The target is a PaREP1 family protein from Staphylothermus.

Target sequence: MPKIIKNIDKIIHHLRLALGKMEVARNAYKKHKQTRGLDMLTIVSALHGIPINHAILAEIYISSSNKEIDKSIKLLSKLEKNLLKNNQALHARYRKDLLELMNLMQLARNTSSIEEKYEIISRTISELSEFRNALEKYNI

Starting nanobody, numbered sequentially along its chain: QVQLQESGGGLVQPGGSLRLSCAASGTLDGRLLMGWYRQAPGKERELVASILSERSPKYAESVEGRFTISRDNVKNTLYLQMNSLKPEDTAMYYCRDYVSGSWGQGTQVTVSS

Here is the predicted structure of the unmutated complex.
């Protein structure tokens, strides 16, 4: 498999991890609202001096999702640098697409709404998959 | 800071069409992701459609095939063409700029016989 395609697949992998963590965060937040914080996790944790409830659990998974997005940003930056070094014509052809992908990842990183963050990550995966398909035509 | 102003809402019969507009006080050039949300009485605000740049639209399942989102960076305007309207499309419709975090004040769409 071409090295650039392998790197794109690694970026997609981390974004899918980020997406899954946002799904867990969404579900934890829903449970917190439904029980108004009076669920068994909250009660048992408080009785044992452990400060975790479903709202805190949601924040933990949001933070973990951000770490996966950060990995994706680093990998995309490395991919762009390698492409510029090894194939300037192809870099120039896709410079705008690479910038849009980076801007989407940064937007996802800086978005606090669980639903919007989920949507932006999902769109980034979709756009990155289209970019992957376009690059397969060049057999690089 | 971006100010957003929606227009084009109104009363329409089922099966009718409306075109919503969202005028931005600043340039839309460089505004990566914009969308339309709606909120019916007693319900949470929901995403209807979003568009990446001037391409790559995405739609909620309930409106796919009936609604079309587009934008004009020269006029700094986001559009929502709504066809085959149903009573369940009745809601206040809001424009969203994800980059600035701005919301418009909304425009009412009412679909009733």
């Amino acid at each position: 498999m071409p090295k650039i395609i392998k790197n794109i697949d690694k970026i997609i992998h981390h974004l899918r991890l980020a997406l899954g963590k946002m799904e867990v965060a969404r579900n934890a937040y829903k449970k917190h609202k439904q029980t108004r914080g009076l669920d068994m996790l909250t009660i048992v944790s408080a009785l044992h001096g452990i400060p975790i409830n479903h709202a805190i659990l949601a924040e933990i998974y949001i933070s973990s999702s951000n770490k996966e997005i950060d990995k994706s940003i680093k990998l995309l930056s490395k991919l762009e640098k390698n492409l510029l070094k090894n194939n300037q014509a192809l870099h120039a052809r896709y410079r705008k697409d690479l910038l849009e992908l980076m801007n989407l990842m940064q937007l996802a990183r800086n978005t606090s709404s669980i639903e919007e963050k989920y949507e932006i990550i999902s769109r980034t995966i979709s756009e990155l998959s289209e970019f992957r398909n376009a690059l397969e035509k060049y057999n690089i | 800071q971006v100010q957003l102003q929606e227009s084009g809402g109104g009363l329409v019969q089922p099966g009718g069409s409306l075109r919503l507009s969202c005028a931005a006080s600043g340039t839309l050039d460089g505004r990566l992701l914009m969308g339309w949300y709606r909120q019916a009485p007693g319900k949470e605000r929901e995403l209807v459609a979003s568009i990446l740049s001037e391409r790559s639209p995405k739609y909620a399942e309930s409106v796919e095939g009936r609604f079309t989102i587009s934008r004009d960076n020269v006029k700094n305007t986001l559009y929502l063409q709504m066809n085959s309207l149903k009573p369940e499309d009745t809601a206040m419709y809001y424009c969203r700029d994800y980059v600035s975090g701005s919301w418009g004040q909304g425009t009412q769409v009412t679909v009733s016989s």

Every structure and binding outcome described here is computed, and none has been measured.

## Round 1: Position 96

The first swap is arginine 96 to glycine in the binder's CDR3, where Arg96 forms a salt bridge with target Glu116. Should it be adopted, the target is predicted to be held far more weakly. No reliable pose emerges, suggesting that this charge pair anchors the complex. The starting design remains the reference, the best design so far.

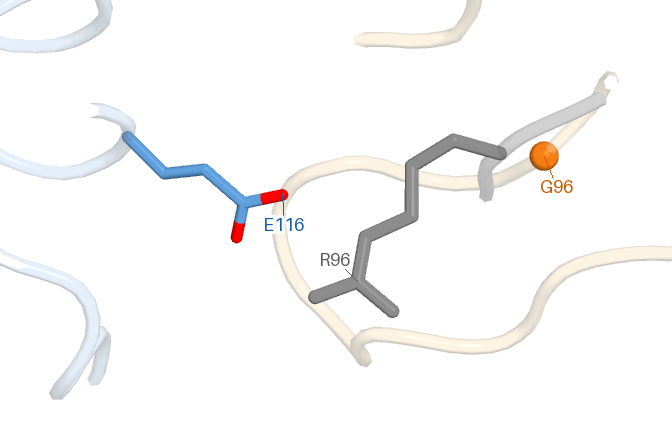
Arginine 96 to glycine, overlaid on the earlier pose near Glu116, with the old side chain gray, the new orange and target residues blue. Each close-up shows one of several predicted models, with close polar atoms joined by dashes; a bond that most other predictions lack is treated as absent in the text.

## Round 2: Position 33

Leucine 33 to methionine alters a CDR1 residue resting against target Leu107, Ile120 and Arg123. As a variant of the reference, this is a stronger predicted binder, and it becomes the new reference. Met33 lies against target Glu119 instead. Its flexible side chain may fit more easily, but the contacts alone do not explain the gain.

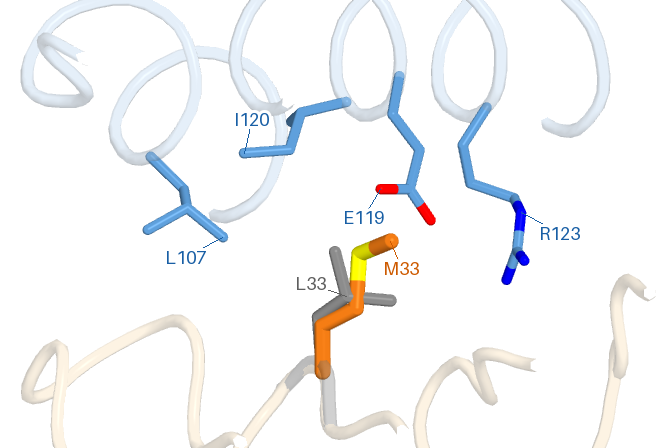
Leucine 33 to methionine, with target Leu107, Glu119, Ile120 and Arg123.

## Round 3: Position 57

In CDR2, proline 57 to threonine replaces a residue that only grazes target Arg123. The resulting binder is predicted to be looser than the reference and is set aside. Thr57 makes the same faint contact, but binder Arg55 loses its salt bridges to target Glu100 and Glu127. Proline's rigid ring probably helps hold the loop in shape.

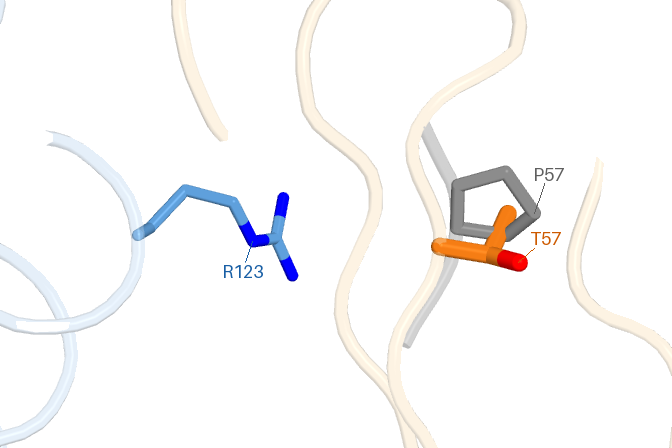
Proline 57 to threonine, beside target Arg123.

## Round 4: Position 96

Arginine 96 to lysine keeps the positive charge that pairs with target Glu116. For this variant, predicted binding deteriorates, so the reference stands. Lys96 leans on Glu116 and preserves the salt bridge, but hydrogen bonds vanish from binder Tyr37 to target Glu116 and from binder Tyr98 to target Glu119. In this setting, the shorter side chain seems to unsettle its polar neighbors.

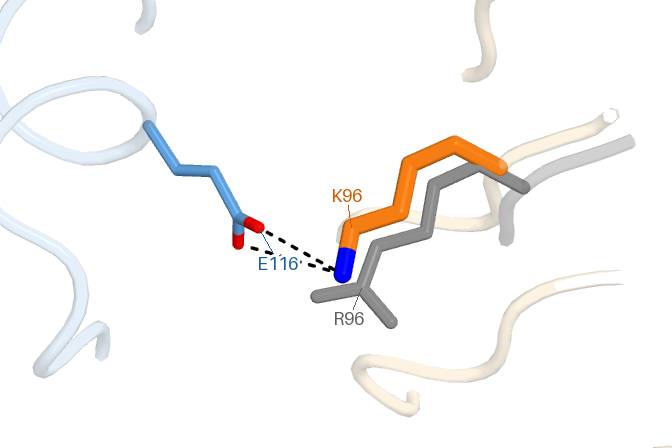
Arginine 96 to lysine, with target Glu116.

## Round 5: Position 52

Leucine 52 to tyrosine enlarges a CDR2 residue nestled against target Glu100, Leu104 and Glu127. Following this swap, the binder is expected to bind far less tightly, and it is dropped. Tyr52 keeps those contacts, reaches target Arg123 and hydrogen bonds to Glu100, while binder Met33 meets target Leu104. However, binder Ser53 loses its own hydrogen bond to Glu100. The ring may crowd a site suited to leucine, so added contacts need not mean a better fit.

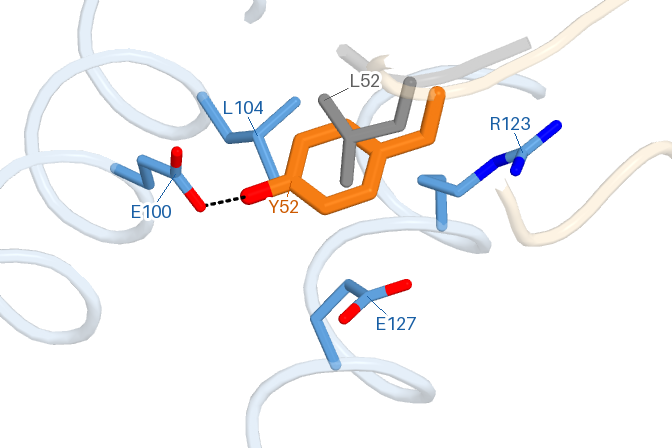
Leucine 52 to tyrosine, among target Glu100, Leu104, Arg123 and Glu127.

## Round 6: Positions 28, 33, 55 and 56

This round combines leucine 28 to isoleucine, methionine 33 to leucine, arginine 55 to glycine and serine 56 to arginine. Leu28 has no stable partner on the target, Met33 touches Glu119, and Arg55 pairs with Glu100 and Glu127. Ser56 hydrogen bonds to target Glu127 and, through the backbone, to Arg123.

With the reference as the baseline, the combination lowers predicted affinity and is not kept. Arg56 retains the backbone bond and pairs with target Glu127, and Leu33 touches Leu107, but Ile28 and Gly55 have no lasting contacts. Binder Tyr37 and Ser53 lose their hydrogen bonds to the target. Undoing round 2 and removing Arg55 may both contribute.

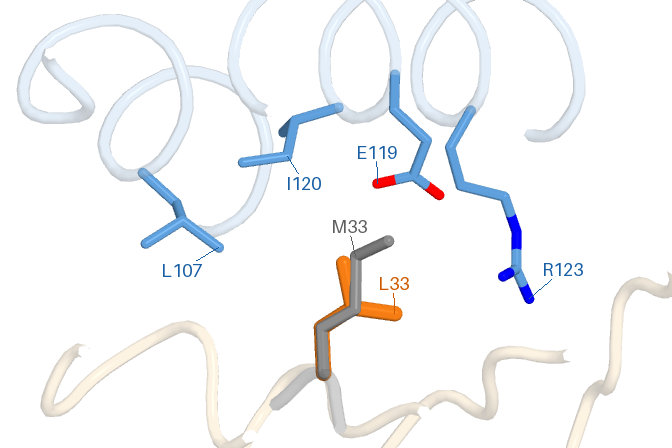
Methionine 33 to leucine, with target Leu107, Glu119, Ile120 and Arg123.

## Round 7: Position 96

Arginine 96 to threonine puts a short, branched residue in place of target Glu116's salt bridge partner. Should it be adopted, the modelled hold on the target will be much weaker, so the reference stays. The complex has no dependable pose, probably because threonine offers neither reach nor charge.

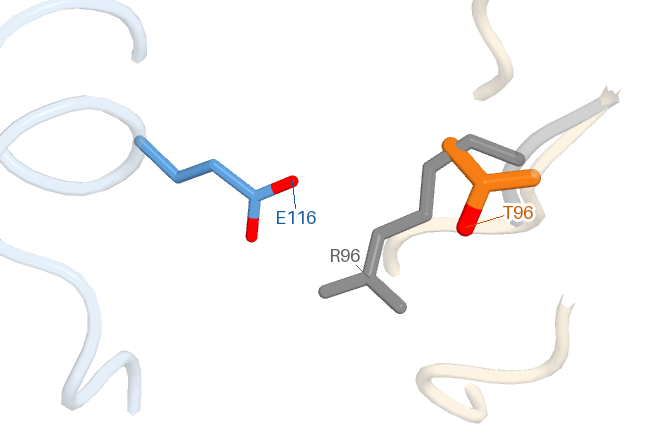
Arginine 96 to threonine, overlaid on the earlier pose near target Glu116.

## Round 8: Position 96

Arginine 96 to glutamine offers target Glu116 a fairly long polar side chain in place of its charged partner. This variant is a far weaker predicted binder than the reference and is discarded. Again no convincing pose forms. Alongside glycine, threonine and lysine, this suggests that the position needs a positive charge.

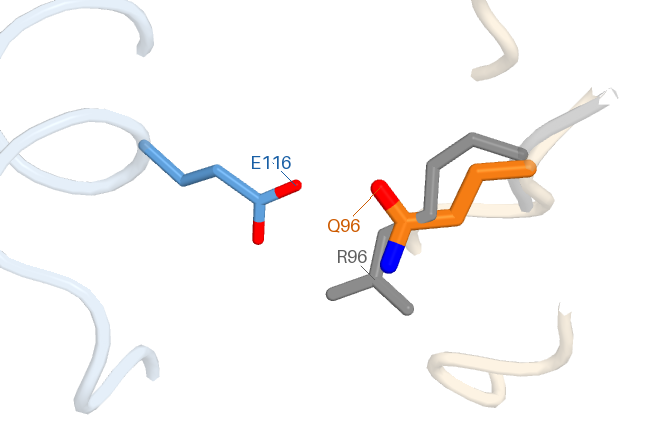
Arginine 96 to glutamine, overlaid on the earlier pose near target Glu116.

## Round 9: Position 56

Serine 56 to glutamate changes the residue that hydrogen bonds to target Glu127 and, by the backbone, to Arg123. The resulting binder is predicted to be much looser, leaving the reference in place. The backbone bond survives but the Glu127 bond goes, although binder Arg55 gains a salt bridge to target Asp97 and rests against Glu127. Repulsion between Glu56 and this acidic patch is the likely cause.

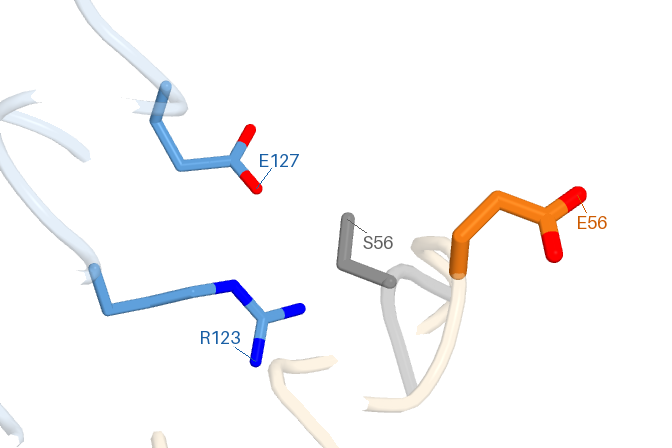
Serine 56 to glutamate, with target Arg123 and Glu127.

## Round 10: Position 50

Serine 50 to glutamine lengthens a CDR2 residue that hydrogen bonds to target Glu119 and Arg123. For this variant, computed binding deteriorates sharply, and the swap is left behind. Gln50 bonds only to Arg123, while binder Met33 loses its contact with Glu119 and binder Tyr98 its hydrogen bond there. The longer side chain appears to disturb a snug junction.

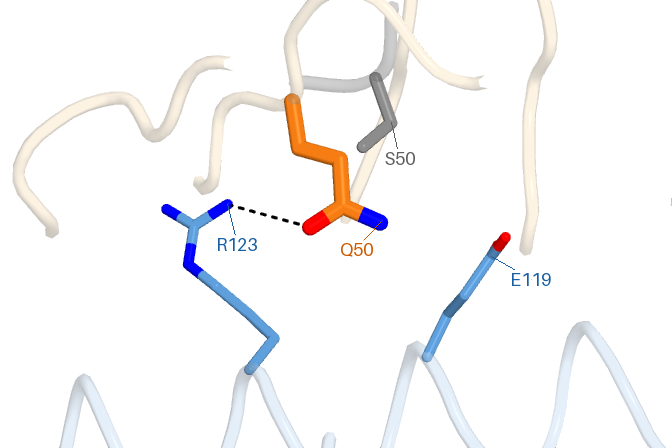
Serine 50 to glutamine, with target Glu119 and Arg123.

## Round 11: Positions 32, 53, 55 and 98

The swaps are leucine 32 to valine, serine 53 to glutamate, arginine 55 to glycine and tyrosine 98 to histidine. On the target, Leu32 covers Asn103, Leu104 and Leu107, Ser53 bonds to Glu100, and Arg55 pairs with Glu100 and Glu127. Tyr98 lies against Glu116 and Glu119, hydrogen bonding to the latter.

Following these swaps, the binder is expected to bind far less tightly, and none is retained. No trustworthy pose results. Adding an acid and removing a base near target Glu100 plausibly hurts, though no swap can be singled out.

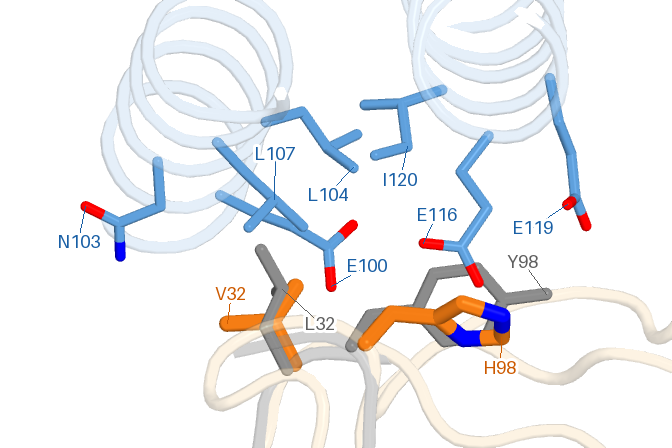
Tyrosine 98 to histidine and leucine 32 to valine, overlaid on the earlier pose near target Asn103, Leu104, Leu107, Glu116 and Glu119.

## Round 12: Positions 33, 56, 58 and 96

Methionine 33 to leucine comes with serine 56 to threonine, lysine 58 to serine and arginine 96 to glycine. Met33 touches target Glu119, Ser56 bonds to Arg123 and Glu127, Lys58 rests on Arg123, and Arg96 pairs with Glu116.

Against the reference, this set greatly lowers predicted affinity and is passed over. The pose is unresolved. Gly96 alone had that effect in round 1, so little can be learned about the other swaps.

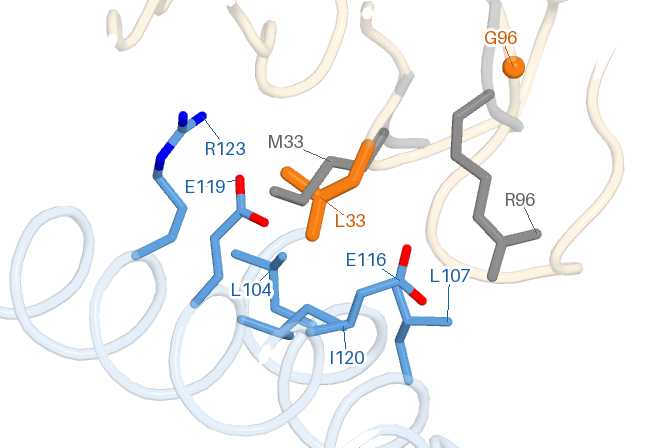
Methionine 33 to leucine and arginine 96 to glycine, overlaid on the earlier pose near target Leu107, Glu116, Glu119, Ile120 and Arg123.

## Round 13: Position 50

Serine 50 to tryptophan trades the hydroxyl that bonds to target Glu119 and Arg123 for a large ring system. Should it be adopted, the target is expected to be held far more weakly, so Ser50 stays. No reliable pose is found, probably because the rings lack room.

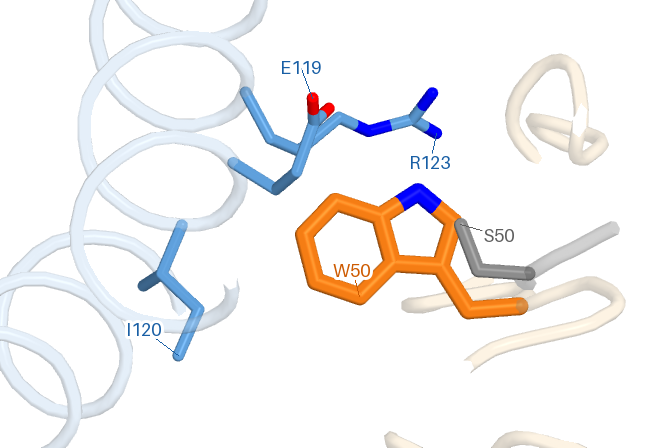
Serine 50 to tryptophan, with target Glu119, Ile120 and Arg123.

## Round 14: Position 50

Serine 50 to tyrosine keeps a hydroxyl, the group serine offers to target Glu119 and Arg123, but sets it on a ring. This variant is a much weaker predicted binder than the reference and is not carried forward. It yields no settled pose. As with glutamine and tryptophan, size seems to be the obstacle.

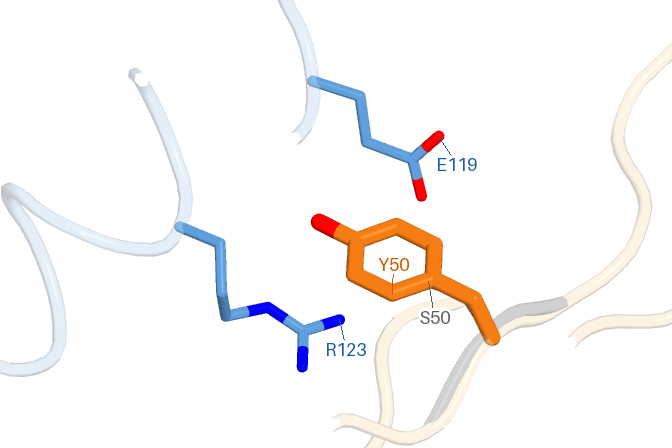
Serine 50 to tyrosine, overlaid on the earlier pose near target Glu119 and Arg123.

## Round 15: Positions 32, 50, 52 and 56

Here the swaps are leucine 32 to aspartate, serine 50 to arginine, leucine 52 to alanine and serine 56 to arginine. Leu32 covers target Asn103, Leu104 and Leu107, and Leu52 meets Glu100, Leu104 and Glu127. Ser50 bonds to target Glu119 and Arg123, and Ser56 to Arg123 and Glu127.

The resulting binder is predicted to be far looser, and the reference holds. There is no credible pose. Crowding at position 50 and lost hydrophobic cover over target Leu104 are plausible causes that cannot be separated.

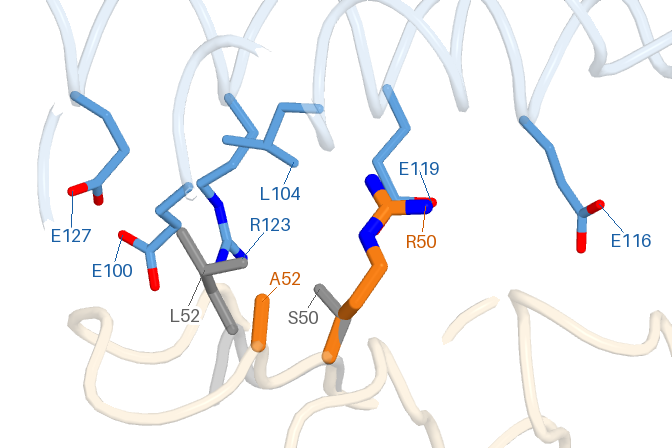
Serine 50 to arginine and leucine 52 to alanine, overlaid on the earlier pose near target Glu100, Leu104, Glu119, Arg123 and Glu127.

## Round 16: Positions 29, 56, 96 and 98

This round joins aspartate 29 to glutamate, serine 56 to arginine, arginine 96 to lysine and tyrosine 98 to phenylalanine. Asp29 has no lasting target contact. Ser56 bonds to target Arg123 and Glu127, Arg96 pairs with Glu116, and Tyr98 lies against Glu116 and Glu119, bonding to the latter.

For this variant, predicted binding improves, and it becomes the reference. Arg56 keeps the backbone bond and forms salt bridges with target Asp97, Glu100 and Glu127. Lys96 holds target Glu116, Phe98 settles on Ile120, and Glu29 stays unengaged. Binder Lys58 gains a hydrogen bond to target Ser126. Meanwhile binder Met33, Tyr37 and Arg55 release target Glu119, Glu116 and Glu127, respectively.

Arg56 plausibly suits the acidic patch, and Phe98 may make lysine easier to accommodate, since it does not rely on the hydroxyl bond lost in round 4. Neither idea is isolated, and both Arg56 and Lys96 appeared in earlier variants with weaker predictions.

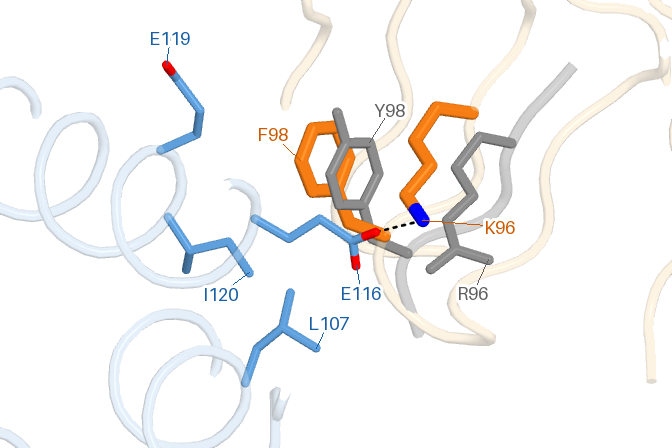
Tyrosine 98 to phenylalanine and arginine 96 to lysine, with target Leu107, Glu116, Glu119 and Ile120.

## Round 17: Position 54

Glutamate 54 to serine changes a CDR2 residue with no stable target contact. Following this swap, the binder is expected to bind more tightly, and it becomes the reference. Ser54 hydrogen bonds to target Glu100 through both side chain and backbone, while binder Lys58 now rests against target Ser126 instead of bonding to it. Replacing a negative charge with a small donor probably lets the loop approach Glu100.

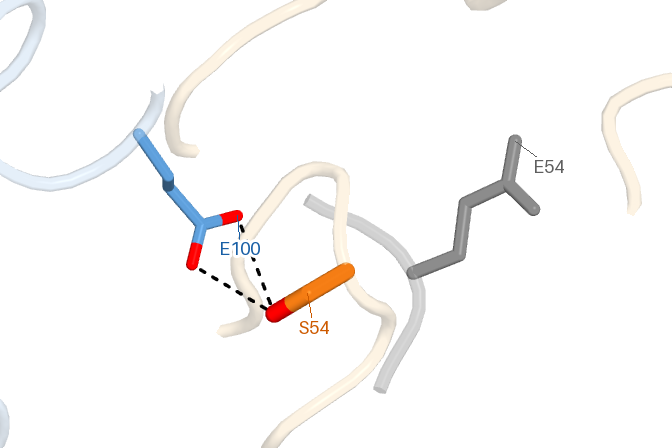
Glutamate 54 to serine beside target Glu100, with the earlier binder overlaid on the new pose.

## What this target wants

The best design carries the swaps from rounds 2, 16 and 17. It has a confidently modelled interface and is predicted to bind far better than the starting nanobody.

Final sequence: QVQLQESGGGLVQPGGSLRLSCAASGTLEGRLMMGWYRQAPGKERELVASILSSRRPKYAESVEGRFTISRDNVKNTLYLQMNSLKPEDTAMYYCKDFVSGSWGQGTQVTVSS

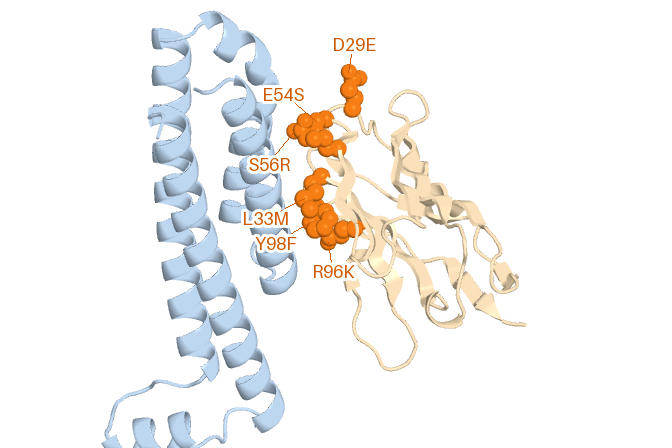
The final complex, with the target pale blue, the binder pale orange and the side chains that differ from the start as orange spheres.

On this helical, largely acidic surface, the predictions favor positive charges and small hydrogen bond donors. Binder position 96 needs a base facing target Glu116: arginine did better in a direct comparison, while lysine serves in the final combination. Binder Arg56 pairs with target Asp97 and Glu127, and Ser53 and Ser54 bond to target Glu100. Position 50 favors a small serine beside target Arg123.

Hydrophobic side chains carry much of the rest. Binder Leu32 and Leu52 cover the area around target Leu104, Phe98 meets Ile120, Met33 rests on Arg123, and the framework's Leu47 lies against Glu119. Binder Lys58 lines target Arg123 and Ser126, and Pro57 appears to support the loop.

The predictions argue against a neutral residue at binder position 96, bulk at 50, tyrosine at 52, threonine at 57, and glutamate at 54 or 56.